The target was the MmcQ protein from Limosilactobacillus, possibly a single domain of it. Its site consisted mostly of loops, with aromatic and lysine side chains set against neighboring strands and helices.

Target sequence: MDKAAILKLVAEKYNTQPEAVFKKYPDYKVLRHQRNRKWYGLLMDVTGDKLGLADQAEHAVLNVKLDPEQVAILQKAAGFLLAYHMNKQYWLSILIDQVSDQQIESLLDQSYRLTE

The starting 94-residue minibinder: SDSVYLFMTEAELRDEAEELQAENRELSREFYDSMSDLSKKARKHPSDDDAAYYILSSAFRLVDVYIQFQSDYEEDLREIRRRLRRLEEERRRQ

Predicted structure:
Amino acid sequence: MDKAAILKLVAEKYNTQPEAVFKKYPDYKVLRHQRNRKWYGLLMDVTGDKLGLADQAEHAVLNVKLDPEQVAILQKAAGFLLAYHMNKQYWLSILIDQVSDQQIESLLDQSYRLTE
Amino acid sequence: SDSVYLFMTEAELRDEAEELQAENRELSREFYDSMSDLSKKARKHPSDDDAAYYILSSAFRLVDVYIQFQSDYEEDLREIRRRLRRLEEERRRQ
């Protein structure tokens, strides 16, 4: 799944209007609930060196909020990293081109439910 | 549930702290630049009510994002430092 597909999914499923934050980083998109304004996701492009990877390529990254036990398990699996920018106990970074669409959709839904 | 920092070595904890601090410096610079741009816009449009509303709502969104990033950064750094102190105390008792 790419970034455009994720933005379409959250708009259609959750009525989310993604919010740009920094002018210099128009690629950072905050995913928050309409009603309570809590964050359930953060979508970014991040260079591999900042993610602890051995490359300088830009990676599409989705942060989601999960139960800490699931964060601890998944952060060891391929395609998942310690959360970039956000608390490493409750958030998880997803390399969205390395994780199945079905799993991304499931994790987004879990994050949305956890934060409502 | 267990903190991810419980599984890290002392060297990994120190490396993570340094990475968090570098990351935080970059985010703080971007926040400052963004607020500076909004301040310039405010000075250019002092009596335009629609512009004032847009600038104010944009500033609140920036502050909200920055507070979220800073809160998470401080919580992670505090946890790393707490873990490092515990490891040092255990080493001293041997």

All structures and binding outcomes here came from prediction, with nothing measured in an assay. Swaps always refer to the binder, and the parent sequence means the best design up to that point.

The binder initially used an N-terminal loop and two helices. Helix 1 ran along target Phe22, Lys24, Tyr25 and His85, while helix 2 met target Trp39 and the loop from His85 to Lys88.

The first variant, p.Asp2Leu/p.Asp72Asn, had lower predicted affinity than the start. Binder Leu2 gained a contact with target Glu69, but Asn72 lacked the hydrogen bond that aspartate had made to the target's Asn87 backbone. Binder Asp76 also lost its salt bridge to target Lys88, so polar losses may have outweighed the new packing.

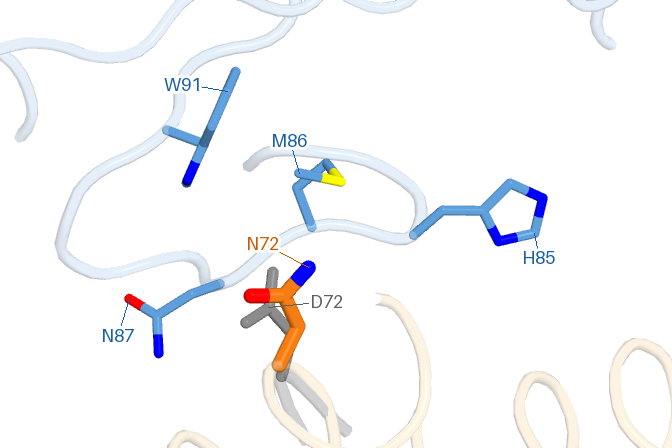
p.Asp72Asn near target His85, Met86 and Asn87, with the old side chain gray, the new one orange and the target blue. The close-ups each come from a single predicted structure, whose polar contacts are dashed; the text follows the consensus of the predictions, so the two can differ.

With p.Glu16Leu/p.Phe31Tyr/p.Asp72Asn, the modelled interface improved. On helix 1, Leu16 settled against target Lys88 and Tyr31 against target Phe22, where their predecessors had only grazed. Leucine plausibly suited the lysine's hydrocarbon stem. This time Asn72 kept the backbone hydrogen bond. No swap could be credited alone, and all three entered the parent sequence.

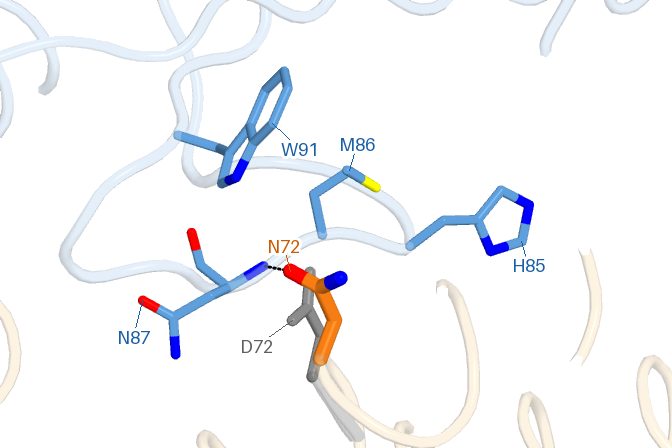
p.Asp72Asn beside target Met86, Asn87 and Trp91.

Predicted affinity was far lower for p.Phe7Ile/p.Glu30Asp/p.Asn72Leu, which could not be placed reliably on the target. Binder Phe7 had rested on target Lys76, and Glu30 had lain across target Phe22, Lys24 and Tyr25, pairing with the lysine. Aspartate may have been too short, and leucine could not reproduce Asn72's side-chain hydrogen bonding.

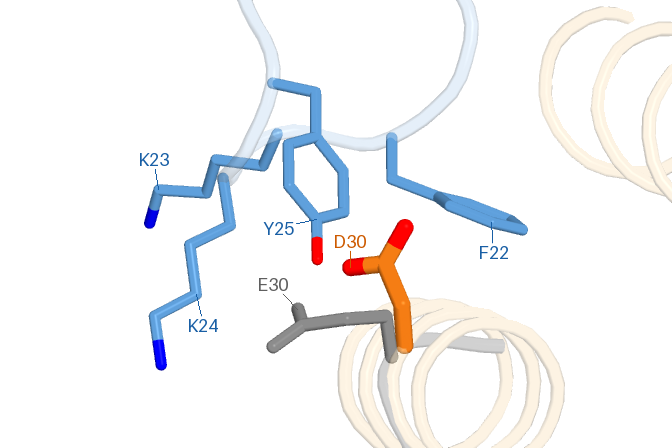
p.Glu30Asp overlaid on the parent's pose, near target Phe22, Lys24 and Tyr25.

The pair p.Glu26Thr/p.Glu30Arg was expected to reduce affinity greatly, and its position was uncertain. Binder Glu26 had hydrogen-bonded to target Tyr25, a long reach for threonine. Arg30 probably faced repulsion from target Lys24, the glutamate's former partner.

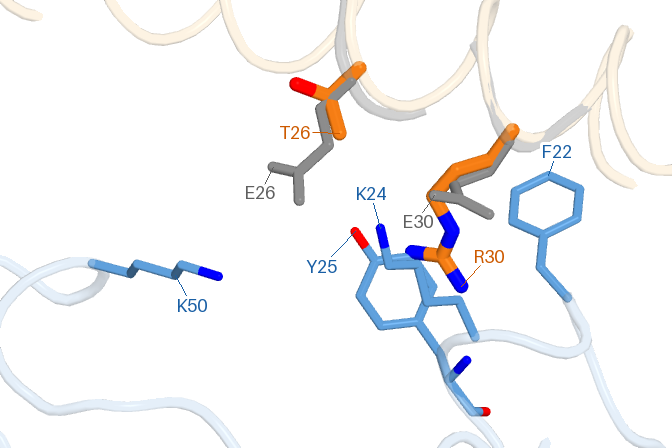
p.Glu26Thr/p.Glu30Arg on the parent's pose, with target Lys24, Tyr25 and Lys50.

For p.Leu27Met/p.Arg61Glu/p.Leu62Tyr, the modelled interface deteriorated badly, leaving no trustworthy arrangement. Binder Leu27 had contacted target Tyr25 and His85, and Leu62 target Phe22, while Arg61 was peripheral. Reshaping both leucines may have spoiled their fit against these rings.

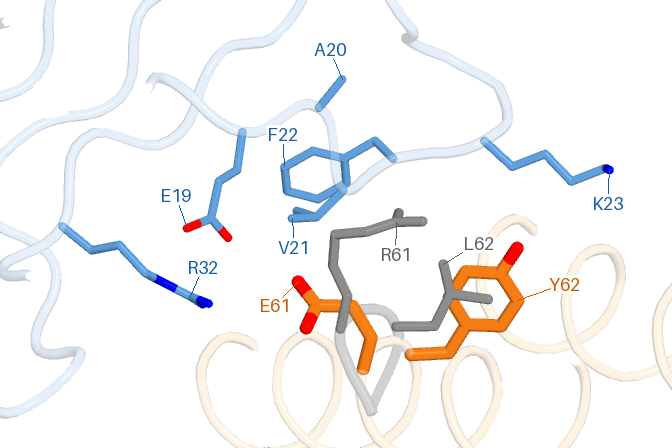
p.Arg61Glu/p.Leu62Tyr near target Ala20, Val21 and Phe22.

The variant p.Asp2Leu/p.Glu23Asp was expected to enhance affinity. In the binder's loop, Leu2 lay against target Glu69 and Ala72, where aspartate had only brushed Gln89. The shorter Asp23 kept one hydrogen bond to target His85 but gave up packing and the backbone bond, and binder Leu20 gained contact with target Lys88. Added nonpolar contact may have paid for those losses. Both swaps were carried forward.

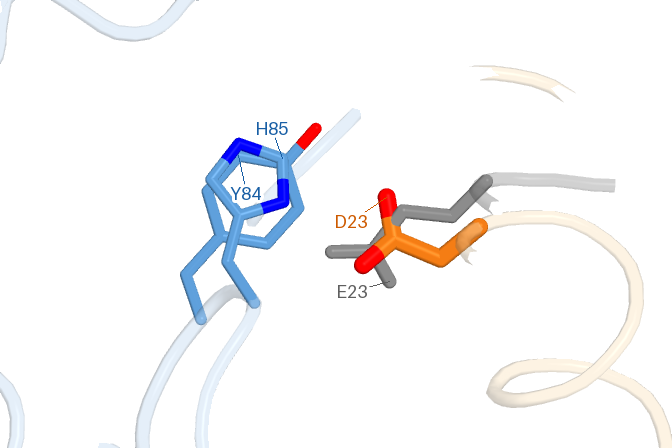
p.Glu23Asp beside target Tyr84 and His85.

Next, p.Leu20Thr/p.Gln68Glu/p.Tyr73Phe gave much lower predicted affinity. Binder Thr20 lost leucine's contact with target Lys88, though Phe73 gained one with target His85. Glu68 still touched target Trp39, but now put a charge against the ring, which may have been costly.

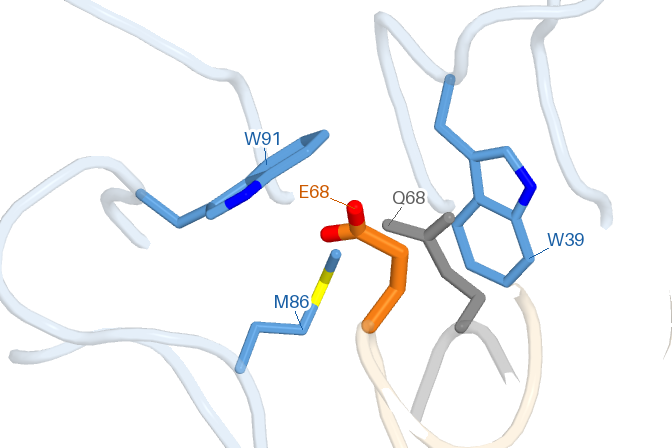
p.Gln68Glu with target Trp39, Met86 and Trp91.

The modelled interface deteriorated sharply with p.Tyr5Arg/p.Glu75Lys, and no dependable placement emerged. Binder Tyr5 and Glu75 had only skimmed the target's Asn87 to Gln89 stretch, so lost contacts explained little. Extra positive charge near target Lys88 was one possible cause.

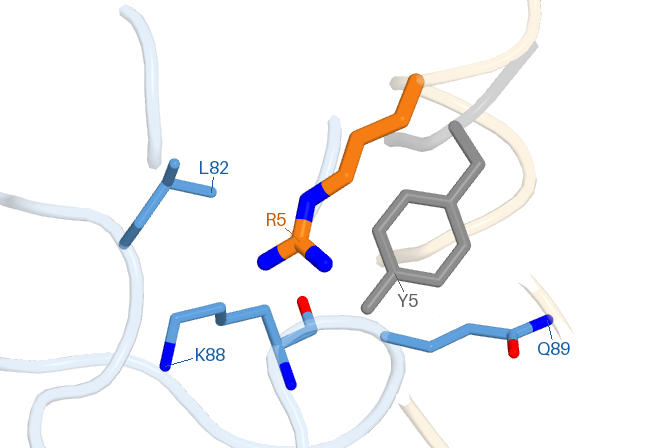
p.Tyr5Arg on the parent's pose, near target Leu82, Lys88 and Gln89.

Swapping p.Tyr66Leu/p.Gln68Ser on helix 2 left predicted affinity far lower and the binding geometry unresolved. Binder Tyr66 had scarcely reached target Phe22, but Gln68 had leaned on target Trp39, which serine was probably too small to cover.

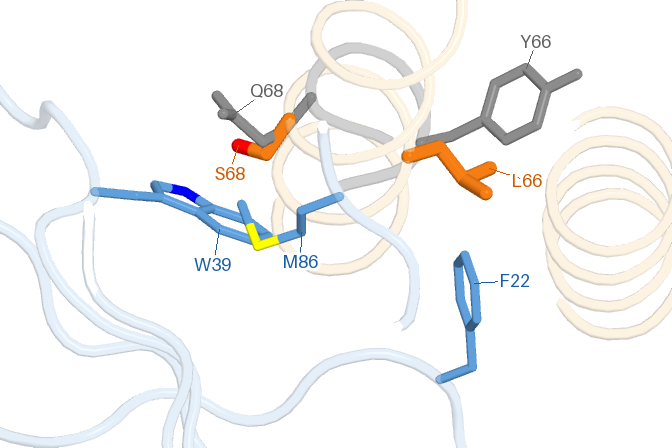
p.Tyr66Leu/p.Gln68Ser on the parent's pose, with target Phe22 and Trp39.

A large drop in predicted affinity followed p.Leu2Lys/p.Phe69Glu/p.Asp76Leu, with no credible complex. Binder Phe69 had sat among target Phe22, Trp39, Leu42 and His85, a largely nonpolar pocket ill suited to a carboxylate. The variant also removed Leu2 from its helix patch and the Asp76 side chain that bonded to the target's Lys88 backbone.

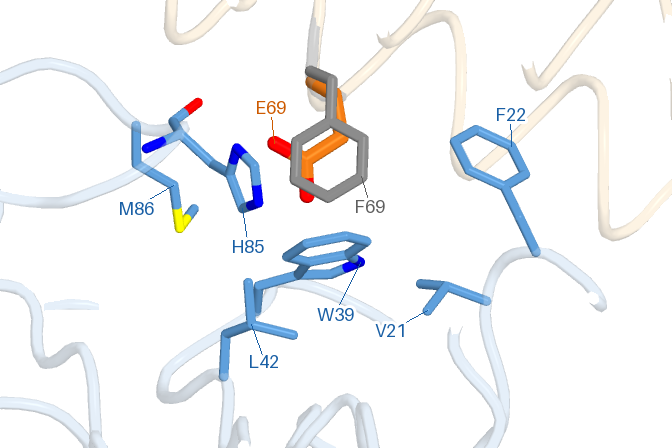
p.Phe69Glu on the parent's pose, amid target Phe22, Trp39, Leu42 and His85.

Predicted affinity was lower with p.Phe7Gln/p.Asp23Glu. Binder Glu23 recovered its packing on target Tyr84 and His85 and its backbone hydrogen bond, while position 7 stayed marginal. The contacts did not explain the decline.

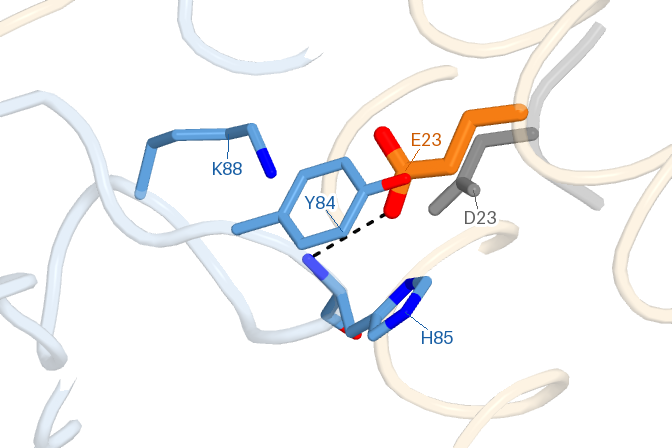
p.Asp23Glu near target Tyr84, His85 and Lys88.

The combination p.Tyr5Ile/p.Glu79Lys was expected to reduce affinity substantially. Binder Lys79 gained a hydrogen bond to target Gln89, but Ile5 made no lasting contact, Leu16 and Leu20 left target Lys88, and Val4 left target Val71. That lost packing probably counted for more.

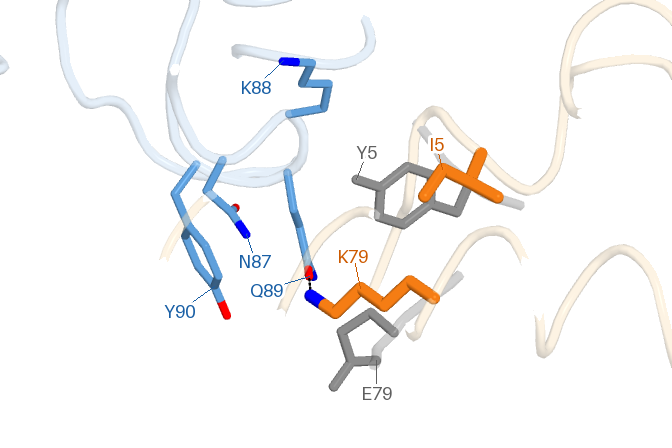
p.Tyr5Ile/p.Glu79Lys near target Asn87, Lys88 and Gln89.

With p.Tyr5Trp/p.Ala11Arg/p.Gln68Glu, the modelled interface deteriorated markedly and the binder shifted. Trp5 reached target Leu82 and Lys88, while Arg11 stayed clear of the target. Glu68 slipped off target Trp39, binder Leu2 and Val4 lost helix contacts, and binder Glu19 approached the like-charged target Asp49. One new aromatic contact apparently could not compensate.

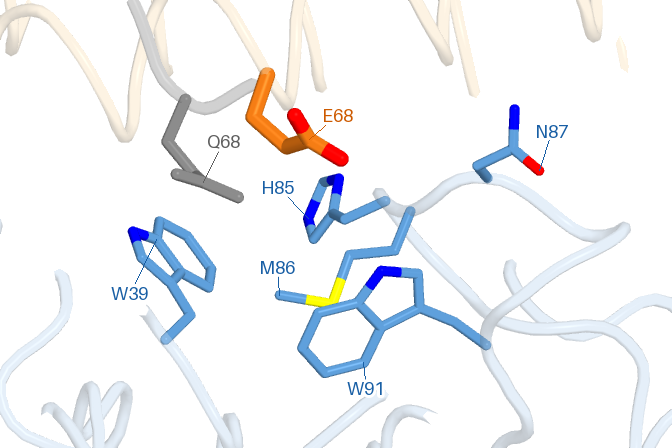
p.Gln68Glu with target Trp39, His85, Met86 and Asn87.

The variant p.Ser1Ala/p.Arg61Met/p.Phe69Tyr had far lower predicted affinity and no convincing orientation. Binder Ser1 and Arg61 had hardly touched the target, so suspicion fell on Tyr69, whose hydroxyl may not have fitted the pocket around target Trp39 and Leu42.

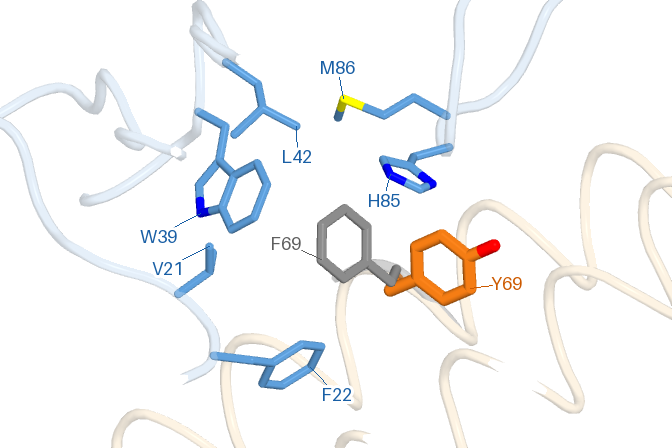
p.Phe69Tyr on the parent's pose, amid target Phe22, Trp39, Leu42 and His85.

For p.Leu16Ser/p.Leu27Ile/p.Asp76Phe, a steep loss of affinity was predicted, and the placement was doubtful. Binder Leu16 had covered target Lys88 and Leu27 target His85. Serine offered less surface, isoleucine branched differently, and phenylalanine could not replace Asp76's hydrogen bond to the target backbone.

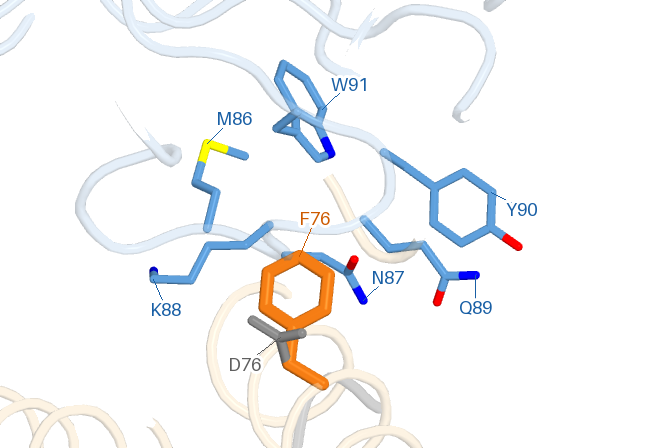
p.Asp76Phe on the parent's pose, near target Asn87, Lys88 and Gln89.

Under p.Asp23Glu/p.Glu75Ile, the modelled interface deteriorated severely, without a reliable binding mode. Binder Asp23 had bonded to target His85, but glutamate had done so too in earlier designs. That pointed tentatively to Ile75, although Glu75's faint contact with target Asn87 offered no clear explanation.

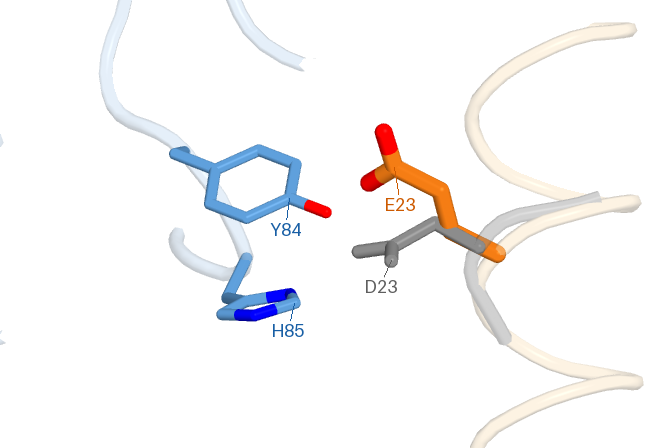
p.Asp23Glu on the parent's pose, beside target Tyr84 and His85.

The best design overall was the sixth variant, carrying p.Asp2Leu/p.Glu16Leu/p.Glu23Asp/p.Phe31Tyr/p.Asp72Asn relative to the start. Its predicted affinity was far higher, and its interface was modelled with confidence.

Final sequence: SLSVYLFMTEAELRDLAEELQADNRELSREYYDSMSDLSKKARKHPSDDDAAYYILSSAFRLVDVYIQFQSNYEEDLREIRRRLRRLEEERRRQ

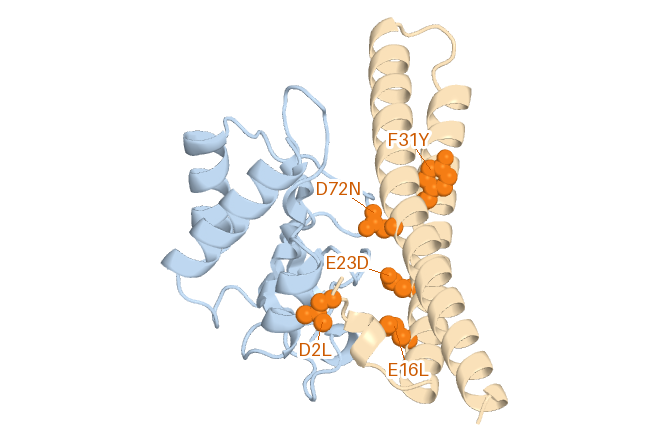
The final complex, with the target pale blue, the binder pale orange and the changed side chains as orange spheres.

Since swaps always came in groups, individual preferences remained inferences. The predictions favored a nonpolar center, with binder Phe69 in the pocket of target Phe22, Trp39, Leu42 and His85, supported by Leu27, Tyr31, Leu62, Val65 and a neutral Gln68. They also favored binder Leu16 and Leu20 along target Lys88, and Leu2 and Val4 against the target helix around Ala72.

At the rim, the preferred binder had Asp23 bonding to target His85, long acidic side chains at 26 and 30 facing target Tyr25, Lys50 and Lys24, and Asp64 paired with target Arg32. Binder Asn72 and Asp76 supplied hydrogen bonds to the target backbone at Asn87 and Lys88. The predictions argued against polar groups at binder position 69, charge or a small residue at 68, added positive charge near the target's lysines, small polar replacements for Leu16 or Leu20, and hydrophobic residues at 72 or 76.